# Editing an antibody Fv against acylphosphatase

The target, acylphosphatase: MFRIHVMVSGDVQGVWFRISTQDKANELGLTGWVKNLFSNAVEIVAEGDMDNLALLAGWLQDGPPNATVDKISIEWEEKEESEFSSFEIHR

The starting Fv, with its heavy chain (HC) and light chain (LC) each numbered sequentially: VH: EVQLQQSGAELVKPGASVKISCKASGYSFKDNLMNWVKQSRGKSLEWIGYIVSNGDITNYNQRFKGKATLTVDKSSSTAYIQLNSLTSEDSAVYYCARYIPPRGKTEEYWGQGTSVTVSS VL: DIVMTQTTSSLSASLGDRVTISCRASQDVGNYLNWYQQKPDGTVKLLLYYTSNLASGVPSRFSGSGSGTDYSLTISNLEPEDIATYYCQQKRSIPSTFGGGTKLEIK

Every structure and binding outcome here comes from computation, not from measurement.

## Step 1: HC P101F + P102K + R103Y

Rewriting these three CDR-H3 residues greatly improves predicted binding. HC R103 has no stable partner, whereas the tyrosine lies against target E27 and forms a backbone-to-backbone hydrogen bond with it. HC F101 keeps the proline's contact with target L28 and trades L55 for N52, while HC K102 only grazes target E27. The aromatic rings plausibly fit the loop more closely to the target helix, though their contributions can't be separated. This design becomes the template, the running best on which new edits are made.

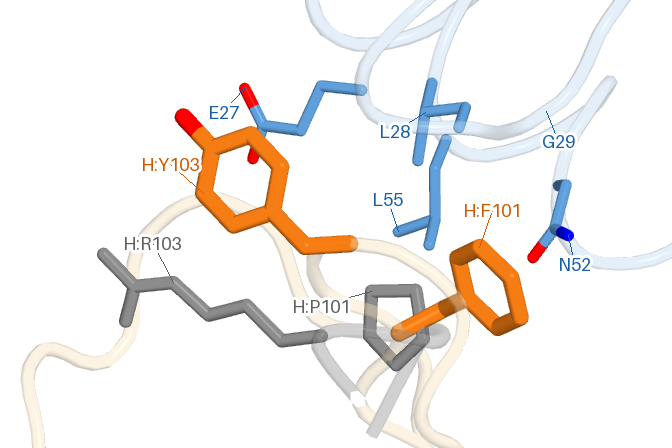
HC P101F and R103Y near target E27, L28 and N52, with old side chains gray, new ones orange and target residues blue. The close-ups each come from a single predicted structure, whose polar contacts are dashed; some don't hold up in repeat predictions, and the text doesn't count them.

## Step 2: HC Y99P + F101W

This pair ranks far worse and is dropped. In the template, HC Y99 rests against target D51 and L55 and hydrogen-bonds to N52, while HC F101 covers target L28 and N52. The variant can't be placed reliably, so its contacts are unknown. Proline may distort the loop, or tryptophan may be too bulky.

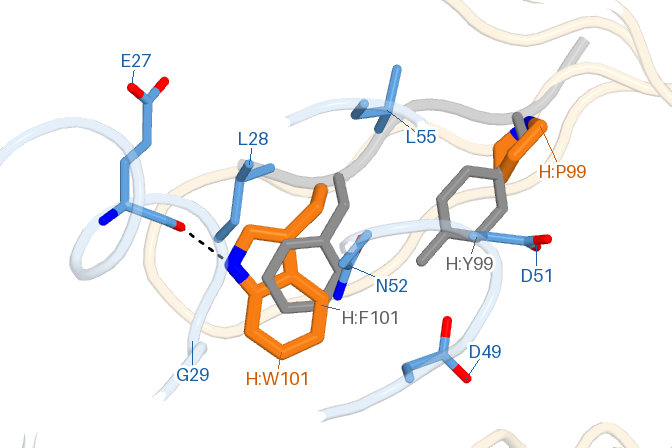
HC Y99P and F101W beside target L28, D51, N52 and L55.

## Step 3: HC N54L + I57P + Y99F

These edits are predicted to be very harmful, so the template stays. They replace two CDR-H2 residues, HC N54 against target G58 and HC I57 against target A57 and Q61, and remove the hydroxyl of HC Y99. With no trustworthy model of the new complex, the cause remains open.

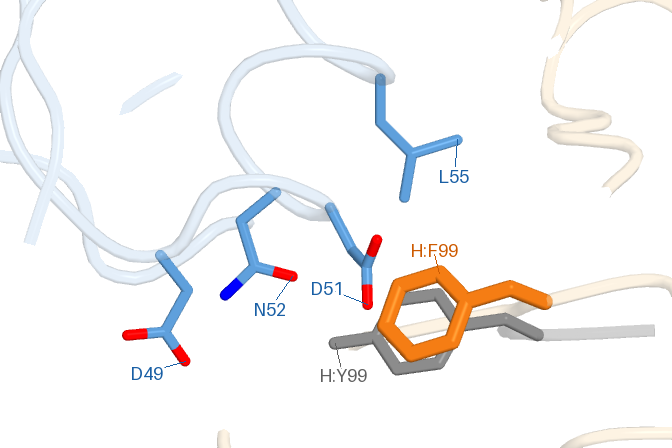
HC Y99F with target D51, N52 and L55.

## Step 4: HC Y99F + HC Y103K + LC K91R

The variant comes out far behind in the prediction. HC F99 still sits against target D51, N52 and L55, but without a hydroxyl it loses the hydrogen bond to N52. HC K103 gives up the tyrosine's hold on target E27. LC R91 preserves the salt bridge to target D51, making the HC losses the likelier explanation.

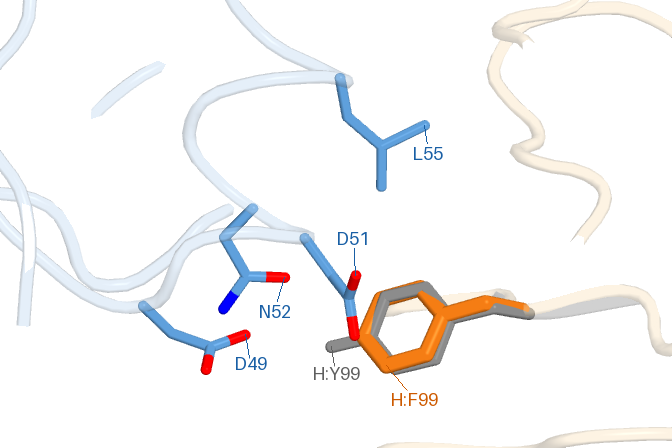
HC Y99F among target D49, D51, N52 and L55.

## Step 5: HC D31S + F101N

Predicted binding is reduced with these two small polar residues. Serine at HC 31, in CDR-H1, loses the salt bridge to target K24. Asparagine at HC 101 keeps target N52 but no longer reaches L28, a leucine probably better matched by a hydrophobic ring. Neither edit is kept.

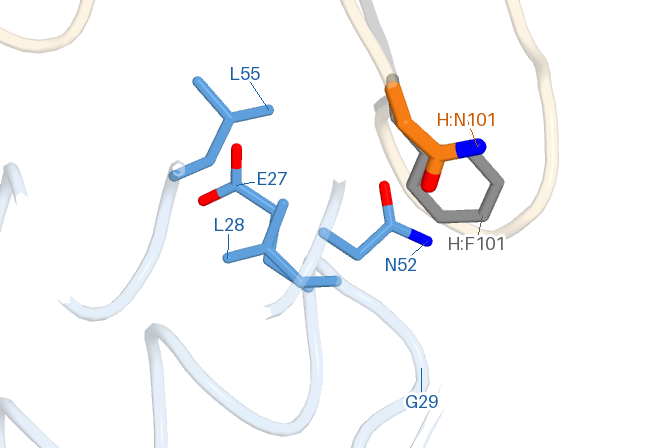
HC F101N near target L28, N52 and L55.

## Step 6: HC V52K + Y99K

The double lysine variant is a much poorer predicted binder. In the template, HC V52 meets target A54, and HC Y99 meets target D51, N52 and L55. No dependable arrangement emerges after the edits. Although target D51 is acidic, flexible charged side chains may be poor substitutes for that close packing.

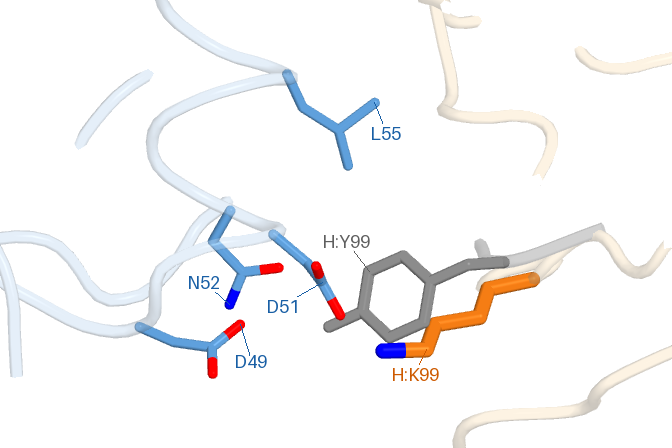
HC Y99K, overlaid on the template's pose, near target D51, N52 and L55.

## Step 7: HC N32I + HC Y50Q + LC R92H

Predicted binding is essentially unchanged, and the template stays. LC R92, in CDR-L3, forms a salt bridge with target E78 and hydrogen bonds to the backbone of M1 and K79, all of which histidine loses. HC Q50 exchanges the tyrosine's contact with target A54 for a hydrogen bond to D51, while HC 32 still only skims target L55. Either gains offset losses, or the arginine matters less than its contacts suggest.

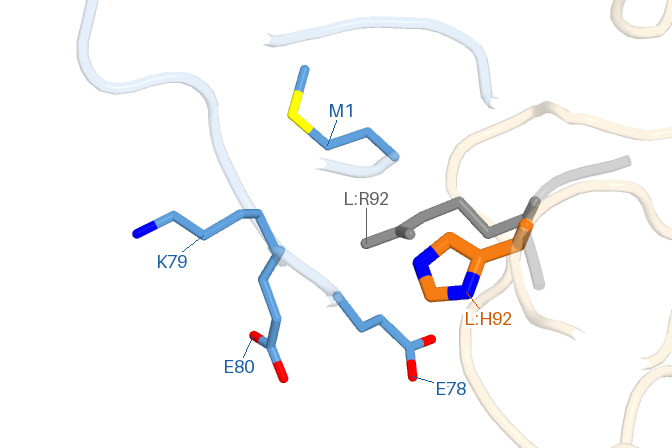
LC R92H beside target M1, E78 and K79.

## Step 8: HC V52W + LC K91R + LC S93H

This combination ranks far worse. The tryptophan leaves the valine's partner, target A54, to lie against L55 and G58 and hydrogen-bond to the G58 backbone. Both LC positions keep their partners, 91 with target D51 and 93 with target E78, but HC D31 loses its salt bridge to target K24. Extra bulk may shift the fit, though the contacts don't clearly explain so large a drop.

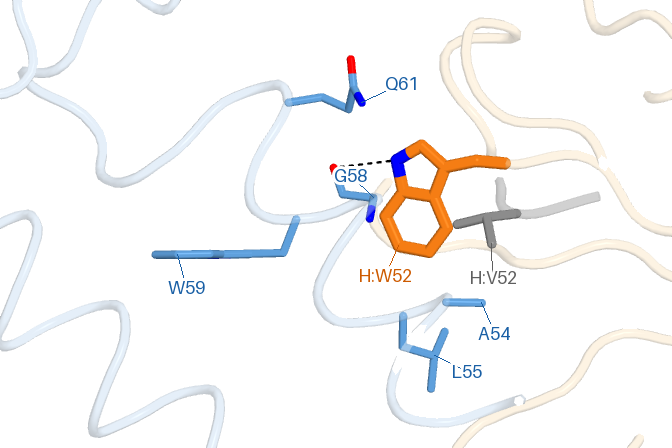
HC V52W with target A54, L55 and G58.

## Step 9: HC N32G + LC P95T

Together these edits are predicted to be helpful, and both join the template. Before and after, HC 32 merely brushes target L55 and LC 95 has no lasting contact. The differences appear elsewhere: HC L33 gains target L55 and HC N54 hydrogen-bonds to target D62, while HC D31 lets go of target K24 and LC S93 of target E78. Adding glycine and removing proline both loosen a backbone, which may let the loops settle differently.

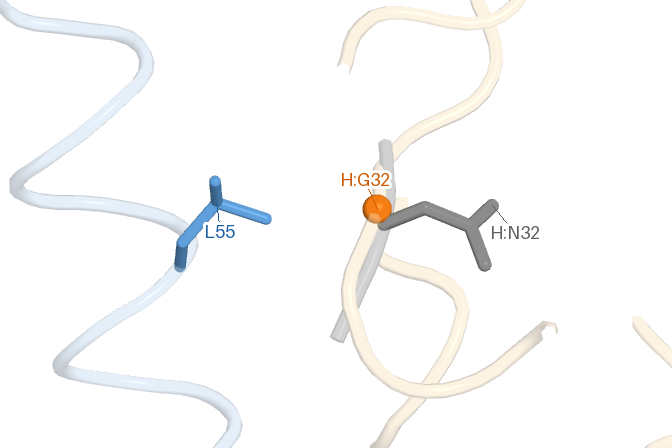
HC N32G next to target L55.

## Step 10: HC G32E + Y50N + I57T

Predicted binding is sharply reduced relative to the new template. HC N50 swaps packing against target A54 for a hydrogen bond to D51, HC T57 moves from target A57 to A54, and HC E32 stays peripheral. HC N54 loses its bond to target D62, although other contacts appear, including the salt bridge from HC D31 to target K24. A similar swap at HC 50 is tolerated in step 7, so losing that ring may not be the cause.

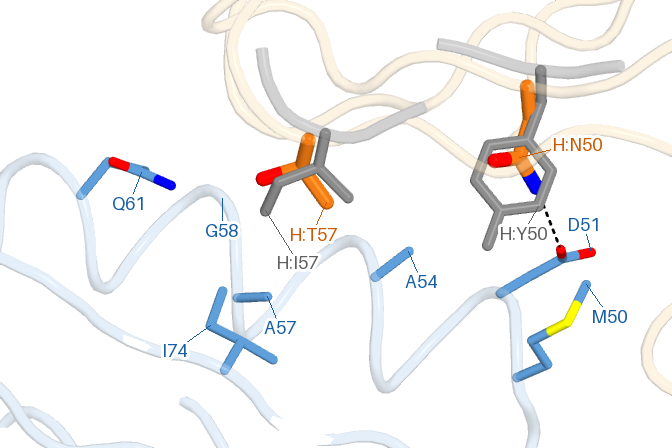
HC Y50N and I57T near target D51, A54 and A57.

## Step 11: HC I100T + HC T106V + LC I94R

This trio comes out ahead in the prediction and is carried forward. Neither HC position has a steady contact before or after, and LC R94 keeps target M50 while losing F2. The gains lie nearby in CDR-H3: HC K102 settles against target E27, and HC Y103 adds target N26 and recovers its backbone bond to E27. The benefit may therefore be indirect, through the shape of the loop.

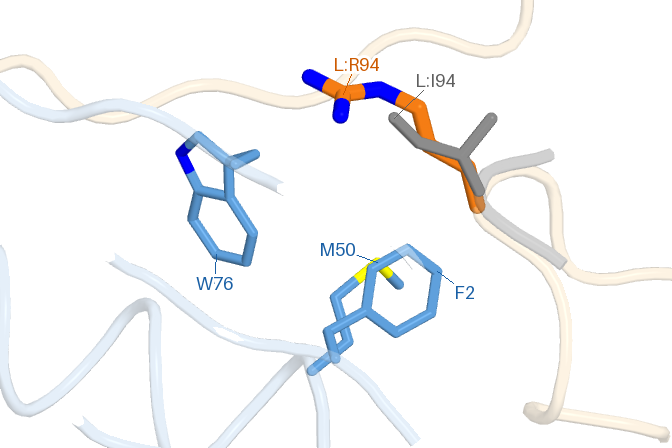
LC I94R with target F2, M50 and W76.

## Step 12: HC Y99R + Y103R

Exchanging both tyrosines for arginine gives a far poorer predicted binder. HC R99 gains a salt bridge to target D51 but loses L55 and the hydrogen bond to N52. HC R103 disengages from target N26 and E27, and its neighbours HC F101 and K102 also lose contacts. On this acidic surface, opposite charge apparently can't replace the fit of the rings.

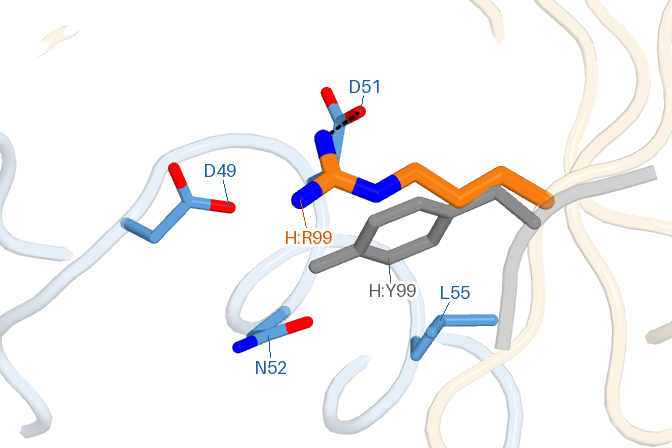
HC Y99R beside target D51, N52 and L55.

## Step 13: HC N54T + HC Y99R + LC K91G

These three edits are predicted to be strongly harmful. Each replaces a polar partner of the target: HC N54 bonds to target G58 and D62, HC Y99 to target N52, and LC K91 pairs with target D51. The variant's placement is too uncertain to interpret, but disturbing all three sites plausibly removes too much support.

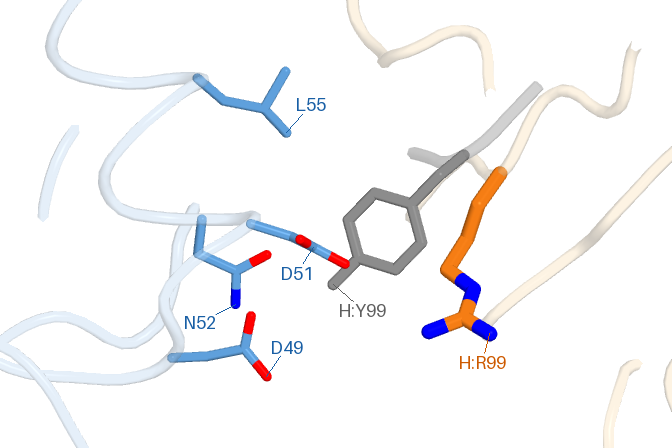
HC Y99R, superimposed on the template's pose, with target D51, N52 and L55.

## Step 14: HC G32L + G55Q + Y99L

This set ranks far worse than the template. The HC glycines at 32 and 55 lie at the edge of target L55 and Q61 respectively, and larger residues may restrict their loops. Leucine at HC 99 is hydrophobic, but its side chain can't hydrogen-bond to target N52. These remain guesses, since no reliable complex is predicted.

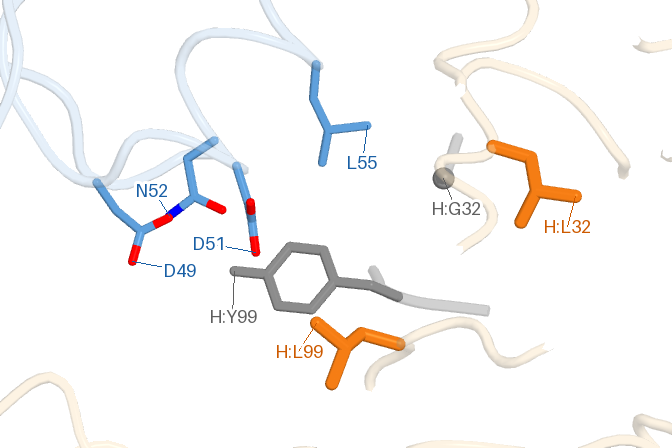
HC Y99L and G32L, laid onto the template's pose, near target D51, N52 and L55.

## Step 15: HC G32V + HC N54P + LC R94F

The combination is predicted to be harmless, but offers no clear gain and isn't kept. LC F94 extends the arginine's contact with target M50 to F2 and W76, a hydrophobic patch that suits a ring. HC P54 loses the hydrogen bonds to target G58 and D62, and HC V32 remains at the fringe of target L55. The gain and loss may cancel.

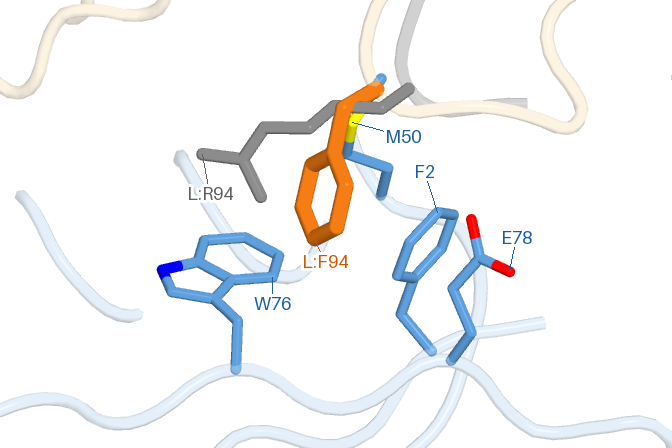
LC R94F among target F2, M50 and W76.

## The resulting design

The best design comes from step 11 and is a far better predicted binder than the start. It carries HC N32G + I100T + P101F + P102K + R103Y + T106V and LC I94R + P95T.

Its sequence: VH: EVQLQQSGAELVKPGASVKISCKASGYSFKDGLMNWVKQSRGKSLEWIGYIVSNGDITNYNQRFKGKATLTVDKSSSTAYIQLNSLTSEDSAVYYCARYTFKYGKVEEYWGQGTSVTVSS VL: DIVMTQTTSSLSASLGDRVTISCRASQDVGNYLNWYQQKPDGTVKLLLYYTSNLASGVPSRFSGSGSGTDYSLTISNLEPEDIATYYCQQKRSRTSTFGGGTKLEIK

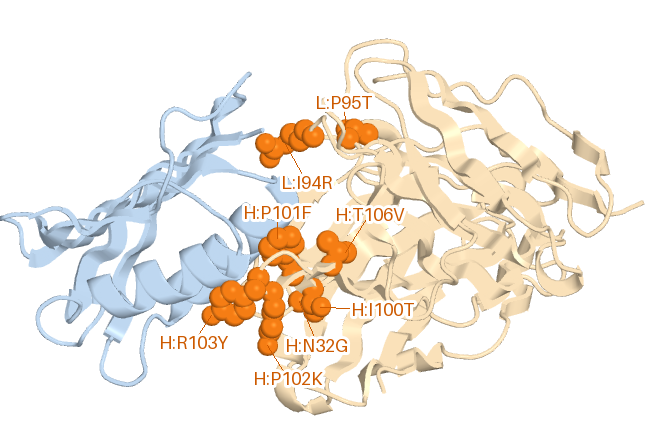
The whole complex, with the target pale blue, the binder pale orange and side chains that differ from the start as orange spheres.

## What this target wants from a binder

The predictions favor an aromatic CDR-H3 against the target's helices. That means tyrosine at HC 99 to pack against target D51 and L55 and hydrogen-bond to N52, phenylalanine at HC 101 for target L28 and N52, and tyrosine at HC 103 for target N26 and E27. Every variant replacing HC Y99 ranks far worse, even with phenylalanine, although no edit is ever tested alone.

Around that core, the favored designs keep HC L33 against target D51 and L55, a compact HC V52 on target A54, a hydrophobic HC I57 on target A57, and LC K91 paired with target D51. Glycine at HC 32 and threonine at LC 95 appear to help indirectly, as a pair. There is more latitude at HC 50, HC 54, LC 92 and LC 94, at least in some combinations.

The predictions discourage trading the CDR-H3 rings for charged or small side chains, and enlarging HC 52 or LC 91. Above all, they favor preserving close aromatic packing over adding a salt bridge at its expense.